# Side-chain changes in a minibinder against a Lichtheimia SCP2 domain

The target was an SCP2 domain-containing protein from Lichtheimia.

Target sequence: MSDIIVPGFKSSELIAELNKAFEGFSEEERAKLIKQVNGIFAFVIKKDGKTETFYVDVKKQGKVTRGGSQKADATITIADKDFVDLAQGKLNGQKAYMSGKLKIKGQIMLAMKLDNVFKSINPTAKL

Starting binder: DEEAAEEAFEDIASSRSLRRRLSRRQLMIVGRFIYFVAWLAILESGRGIARRRRRLERAFRRFERRLRRD

Modelled complex:
């Protein structure tokens, strides 16, 4: 049986709660959020030498899955404890990133591209 | 980016449908995810990081307050 919760990974409980929240969105509400976020994020969570990967798809389906191999726009690698601390506001995201606790690979700018991409390629922008 | 996040925060906080179907905790979890993703985009862009992060933080705090008041 495959589900999101993994015993021993506290992060999986938080990620499962995110997915349950997404399930409460109507099709129209989910489609709007997908347009706003437009990204697939792989969370590679580490604990005790083990790794679990969670995909938060806010580009096509608006749901979370665990495991497998999906094409993600950004991959976020972090220890289980640090993920929980970030989600609870106990760990500063900028410090985690600068200290190497939070590792990011990919093109998050392209995932949330409406403002920055339009500005960079708008041939008529004068201001 | 922070503009997309601000729009999402407003849409969620103003939605009677979502507020009826989801608990305050569930809405907060979604809001924190949106904040995190927008913050990552700001960091990766390298442009106006401090100012854009502050704008994002203000938008998220407004979202939090609206959820708590209702």
């Amino acid at each position: 049986m495959s589900d999101i919760i993994v015993p021993g990974f506290k992060s999986s409980e938080l990620i499962a709660e995110l997915n349950k929240a997404f399930e409460g969105f109507s099709e129209e509400e989910r489609a709007k959020l997908i347009k706003q976020v437009n990204g697939i994020f792989a969370f590679v969570i580490k604990k005790d030498g083990k790794t679990e990967t969670f995909y938060v798809d806010v580009k096509k389906q608006g749901k979370v899955t665990r495991g497998g191999s999906q094409k993600a726009d950004a991959t976020i690698t972090i220890a289980d404890k640090d993920f929980v601390d970030l989600a609870q506001g106990k760990l500063n995201g900028q410090k985690a990133y600068m200290s190497g606790k939070l590792k990011i690979k990919g093109q998050i700018m392209l995932a949330m591209k409406l403002d920055n991409v339009f500005k960079s390629i708008n041939p008529t922008a004068k201001l | 980016d922070e503009e997309a996040a601000e729009e999402a925060f407003e849409d969620i906080a103003s939605s009677r449908s979502l507020r009826r179907r989801l608990s305050r905790r569930q809405l907060m979890i979604v809001g924190r995810f949106i904040y995190f993703v927008a913050w990552l985009a700001i960091l990766e862009s390298g442009r106006g990081i401090a100012r854009r992060r502050r704008r994002l933080e203000r938008a998220f705090r407004r979202f939090e307050r609206r959820l708590r008041r209702d």

All structures and binding effects here are model predictions, so experiments might show otherwise.

1. The first variant, with binder changes R21->V and E44->K, scored below its parent, the starting design. V21 gave up a salt bridge to target E29. In helix 3, K44 lay against target I104 instead of hydrogen bonding to the backbone of I108 and M109, probably because lysine cannot accept such bonds.

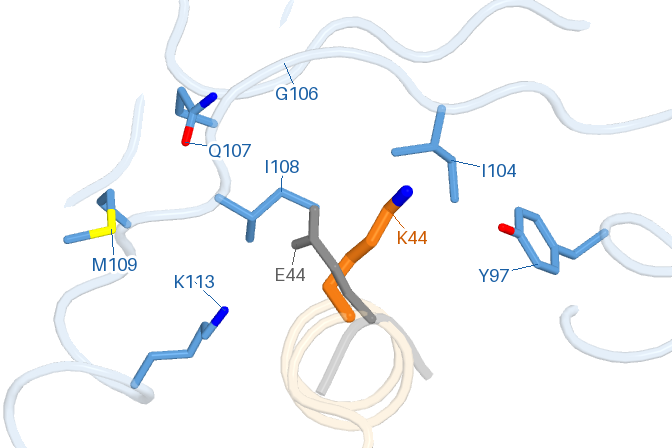
E44->K near target I104, I108 and M109, with the old side chain gray, the new one orange and target residues blue. In every panel, a dashed line is a polar contact in that particular model; the text goes by what most predictions agree on, which may be fewer bonds.

2. Q26->M with L40->M, both in helix 3, was predicted to weaken binding greatly. Position 26 moved from target A21 to K20, while position 40 exchanged target I108 for F41. The binder shifted, and its W39 left target L102. Flexible methionines may have anchored the helix less well.

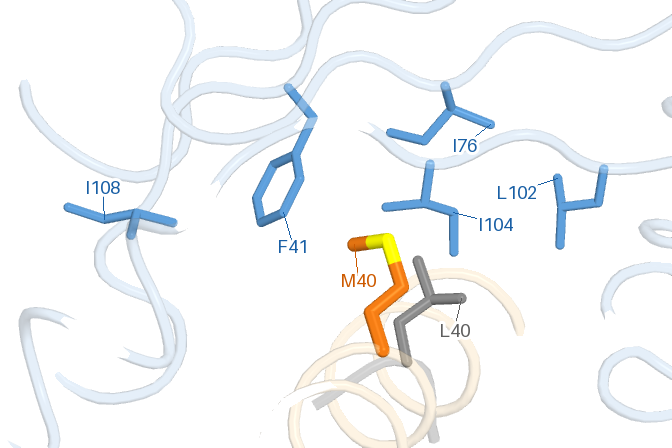
L40->M among target F41, I76, I104 and I108.

3. L18->E with E44->R scored far below the parent. In helix 2, leucine had rested on target F25 and E29, whereas glutamate found no stable partner, perhaps repelled by E29. R44 bonded to the target backbone at I104 and G106 instead of I108 and M109.

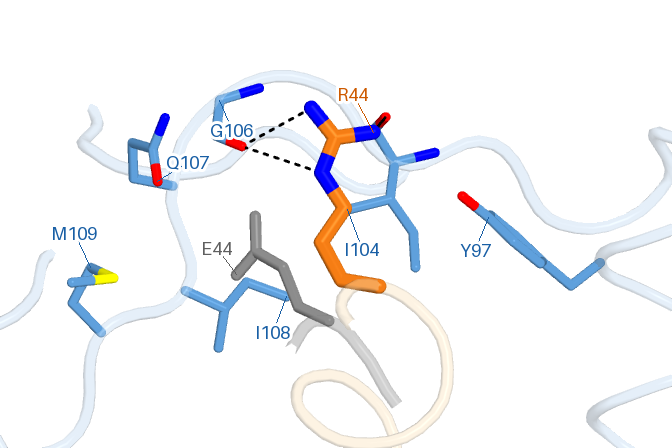
E44->R near target I104, G106, I108 and M109.

4. A8->E with F36->W was computed to be unfavorable. E8, in helix 1, reached target L33. In helix 3, however, phenylalanine had touched target F43, I76 and L102, and tryptophan kept only F43, suggesting that the larger ring fitted poorly.

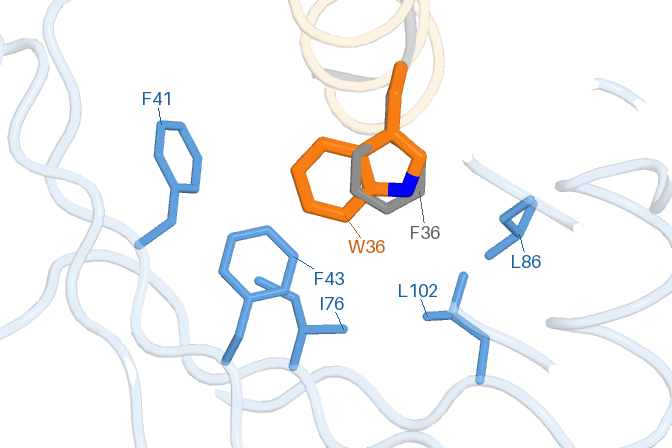
F36->W beside target F43, I76 and L102.

5. L18->K with R53->L was inferior by the score. K18 lost the packing against target F25 and E29, and L53, in helix 4, lost a hydrogen bond to target Q94. As in variant 3, a charge at binder position 18 coincided with binder D11 leaving target K32 and Q36.

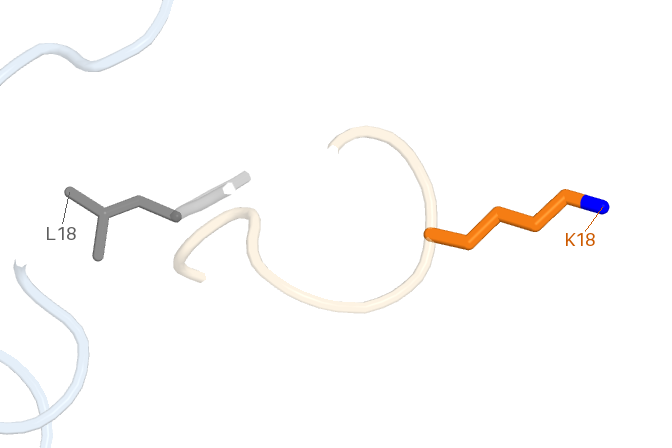
L18->K, with the old binder overlaid on the new pose and no target residue close enough to draw.

6. I29->L with V37->A, both in helix 3, was predicted to strengthen binding, and this variant became the parent. Both positions touched less: L29 kept target E17 but not L18, and A37 kept target F41 but not M112. However, the binder shifted, bringing its A4 onto target Q36, its I12 onto target F25 and its E7 into a salt bridge with target K32. The benefit may have come from this closer seating of helix 1.

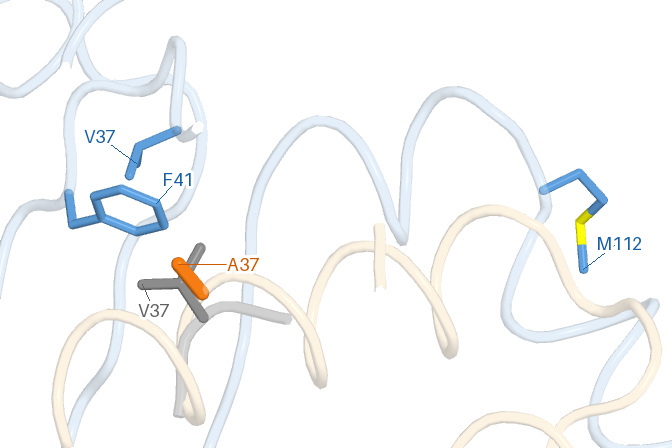
Binder V37->A near target V37, F41 and M112.

7. I12->V with L22->Q was predicted to destabilize the complex severely. The shorter V12 no longer reached target F25. Q22, in a loop, hydrogen bonded to the backbone of target A21 but left G24 and F25. Both changes thus stripped hydrophobic cover from the same ring, a plausible cause.

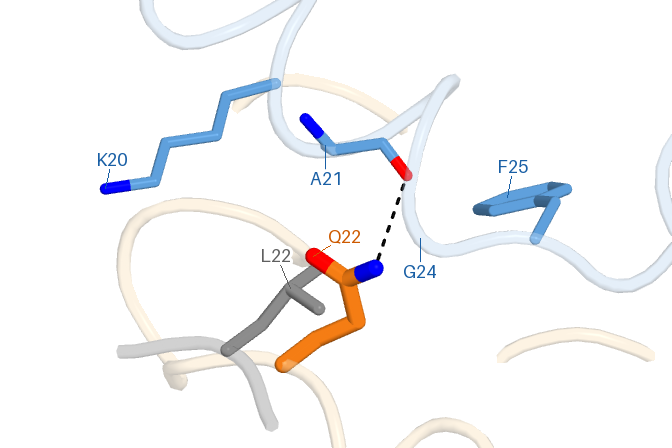
L22->Q beside target A21, G24 and F25.

8. The variant carrying L18->I and F36->V scored below the parent. I18 kept target E29 but lost F25. V36 was apparently too short for the hydrophobic patch of target F43, I76, L86 and L102 that phenylalanine had covered.

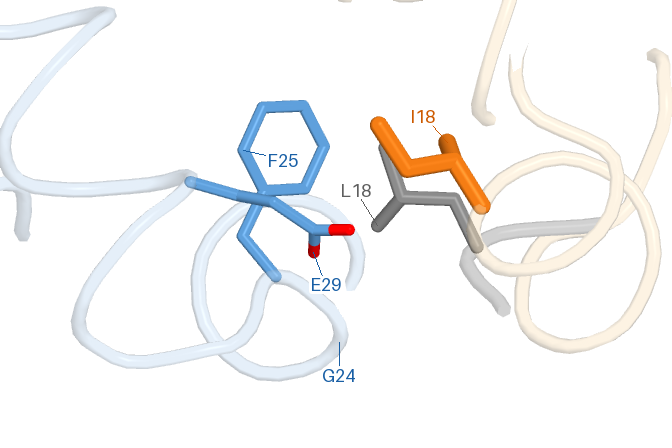
Binder L18->I near target G24, F25 and E29.

9. R53->I with R69->A, both in helix 4, scored about level with the parent, which was retained. R53 had only grazed target Q94, R69 had no lasting contact, and neither replacement engaged the target, so there was probably little to lose.

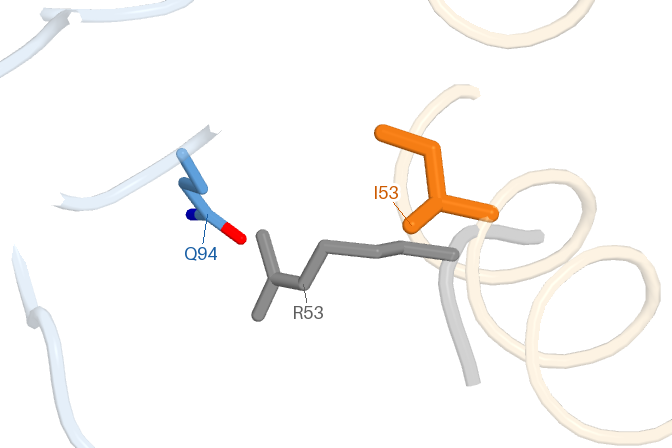
R53->I near target Q94.

10. L29->R with A37->L was computed to be highly unfavorable. R29 gained a salt bridge to target E17 and packing against target L14 and L18, but binder Q26 lost its hold on E17. L37 still met target F41, though its bulk may have driven the accompanying shift in pose.

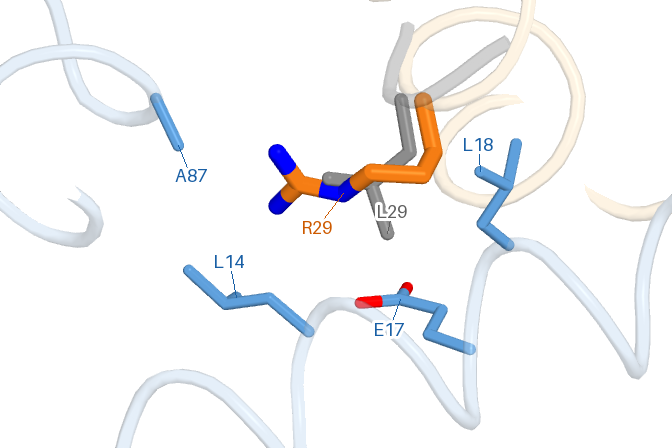
L29->R among target L14, E17 and L18.

11. R21->S with F33->E was far inferior by the score. The binder could not be placed reliably, so its new contacts were unknown. In the parent, R21 had paired with target E29, and F33, in helix 3, had nestled among target L18, F22, F41, F43, V56 and V58. Burying a charge in that oily pocket would probably be costly.

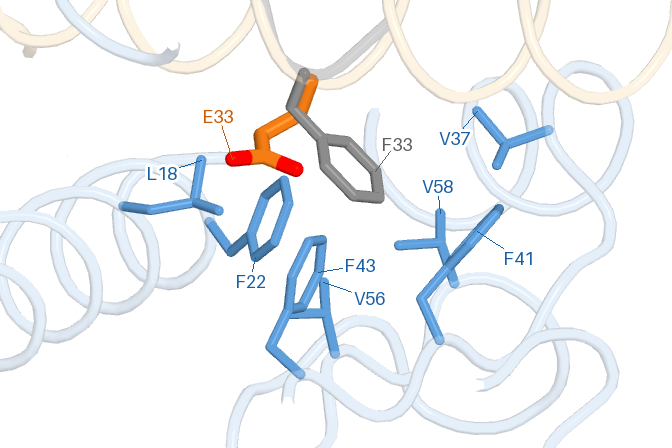
F33->E, overlaid on the parent's pose, among target L18, F22, F41, F43, V56 and V58.

12. S15->D with L40->G was predicted to weaken binding sharply. Loop residue S15 had only brushed target E29, and aspartate put a like charge beside it. Glycine removed the leucine's packing against target F41, I104 and I108, and may also have loosened helix 3.

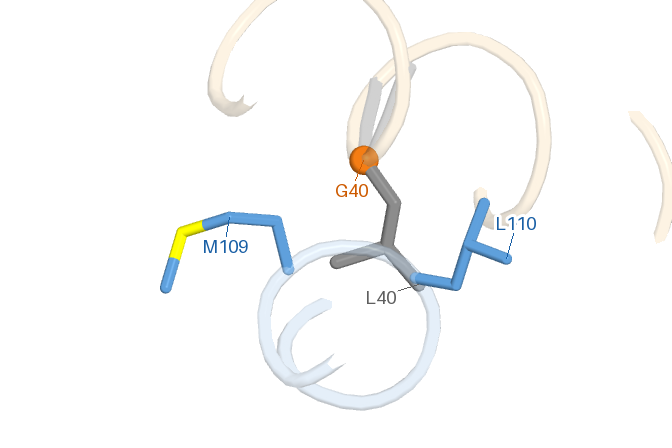
L40->G near target M109 and L110, with the old binder overlaid on the new pose.

13. A4->L with R68->A scored above the parent and replaced it. In helix 1, L4 lay against target Q36 as alanine had, perhaps covering more of it, and binder V30 regained contact with target F22. Position 68 had no steady partner before or after, so the contacts did not settle which change helped.

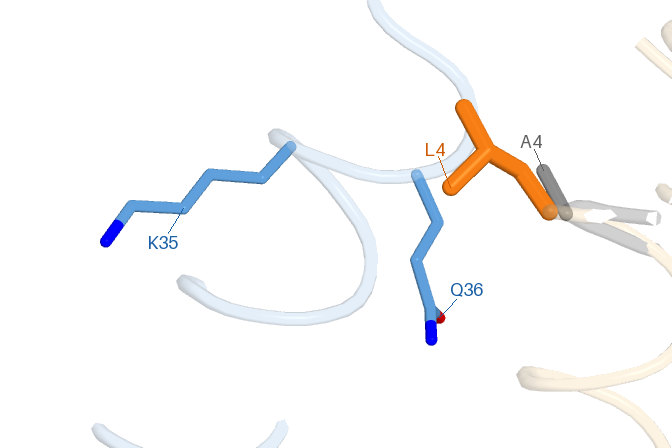
A4->L beside target K35 and Q36.

14. R32->H with F33->Y was predicted to destabilize the complex. Position 32 moved from target Q88 to A87. Y33 hydrogen bonded to the backbone of target V56 but lost target L18 and F22, suggesting that a polar bond did not repay the lost hydrophobic packing.

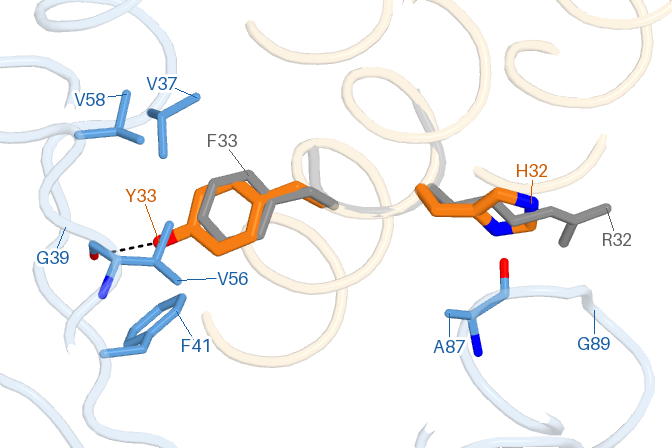
F33->Y and R32->H near target F41, V56, V58 and A87.

15. Q26->L with E44->H scored far below the parent. L26 touched target E17 and L18 but could not keep glutamine's hydrogen bond to E17. E44 had by now only skimmed target Q107, and H44 made no stable contact. The binder adopted a different pose, which made the effects hard to separate.

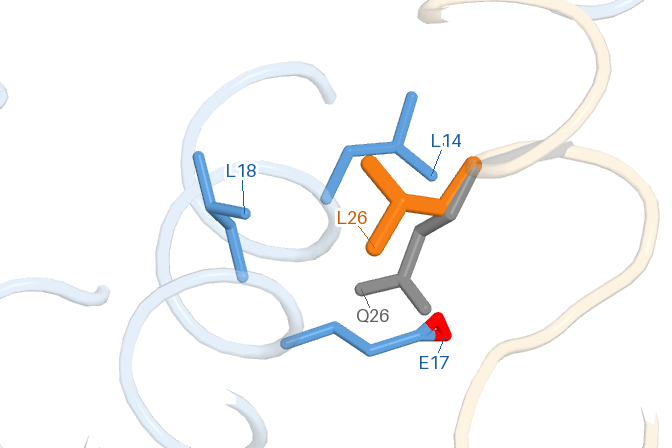
Q26->L near target L14, E17 and L18, with the old binder overlaid on the new pose.

16. The pair L29->Q and L43->I was computed to be strongly unfavorable. Binder position 43 had no steady contact either way. Q29 added a hydrogen bond to target E17 while binder Q26 lost its own. As in variant 10, a polar residue at 29 may have competed for that glutamate.

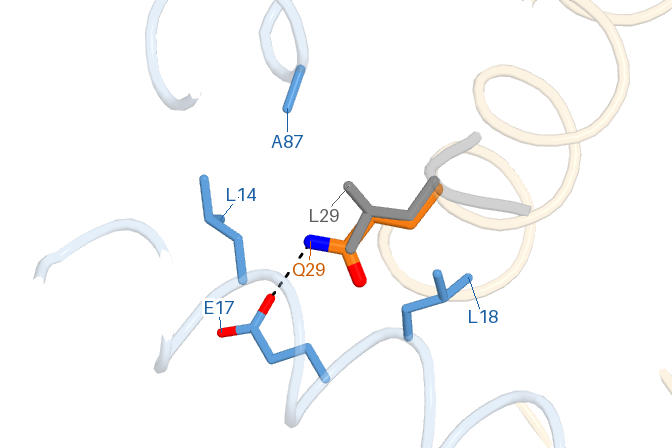
L29->Q near target L14, E17 and L18.

17. A8->L with L18->A was inferior by the score. L8 spread across target K32, L33 and Q36, where alanine had made little contact, but binder D11 lost its hydrogen bond to Q36. A18 kept target F25 and let go of E29. These losses may have outweighed the added packing.

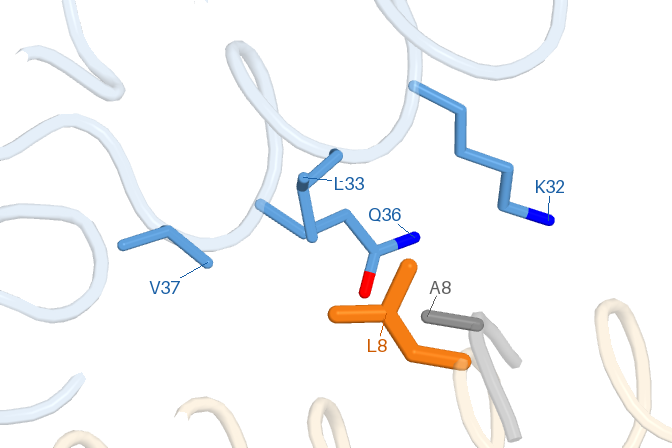
A8->L beside target K32, L33 and Q36.

18. L18->H with F36->Y was predicted to weaken binding greatly. The binder took another pose, with H18 off target F25 and E29, and Y36 off target F43, I76, L86 and L102. The more polar side chains probably suited these largely hydrophobic sites poorly.

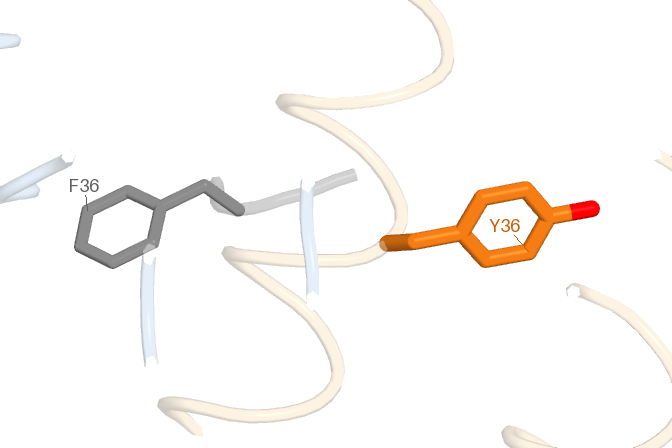
F36->Y, with the old binder overlaid on the new pose and no target residue close enough to draw.

The best design was variant 13, which carried A4->L, I29->L, V37->A and R68->A and scored far above the start, with a confidently predicted interface.

Final binder: DEELAEEAFEDIASSRSLRRRLSRRQLMLVGRFIYFAAWLAILESGRGIARRRRRLERAFRRFERRLARD

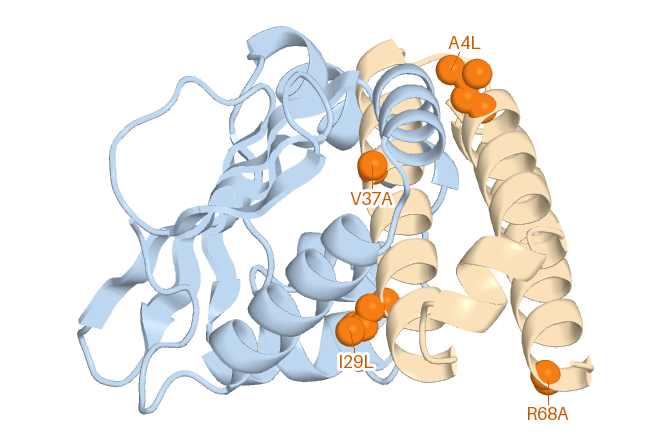
The final complex, with the target pale blue, the binder pale orange and side chains that differ from the start as orange spheres.

Because changes came in pairs, the preferences of single positions remain inferences. The predictions favored a hydrophobic face on binder helix 3: phenylalanine at 33 in the pocket around target F22, F43 and V56, phenylalanine at 36 against target I76 and L102, and leucine at 40 against target F41 and I104. Binder W39, never varied, added packing around target Y97. Small alanine at 37 did well alongside leucine at 29, which left binder Q26 free to hydrogen bond with target E17.

Around that core, the predictions favored covering target F25 with binder I12, L18 and L22, and keeping salt bridges from binder E7 and D11 to target K32 and from binder R21 to target E29. Leucine at 4, against target Q36, was favored together with alanine at 68.

The predictions argued against adding polarity at binder positions 18, 22, 29, 33 or 36, resizing F36, removing the side chain at 40, or placing an acid beside target E29. Every variant that replaced binder E44 also scored lower, although its final contacts did not explain why. A new hydrogen bond or salt bridge tended not to pay when it displaced existing contacts.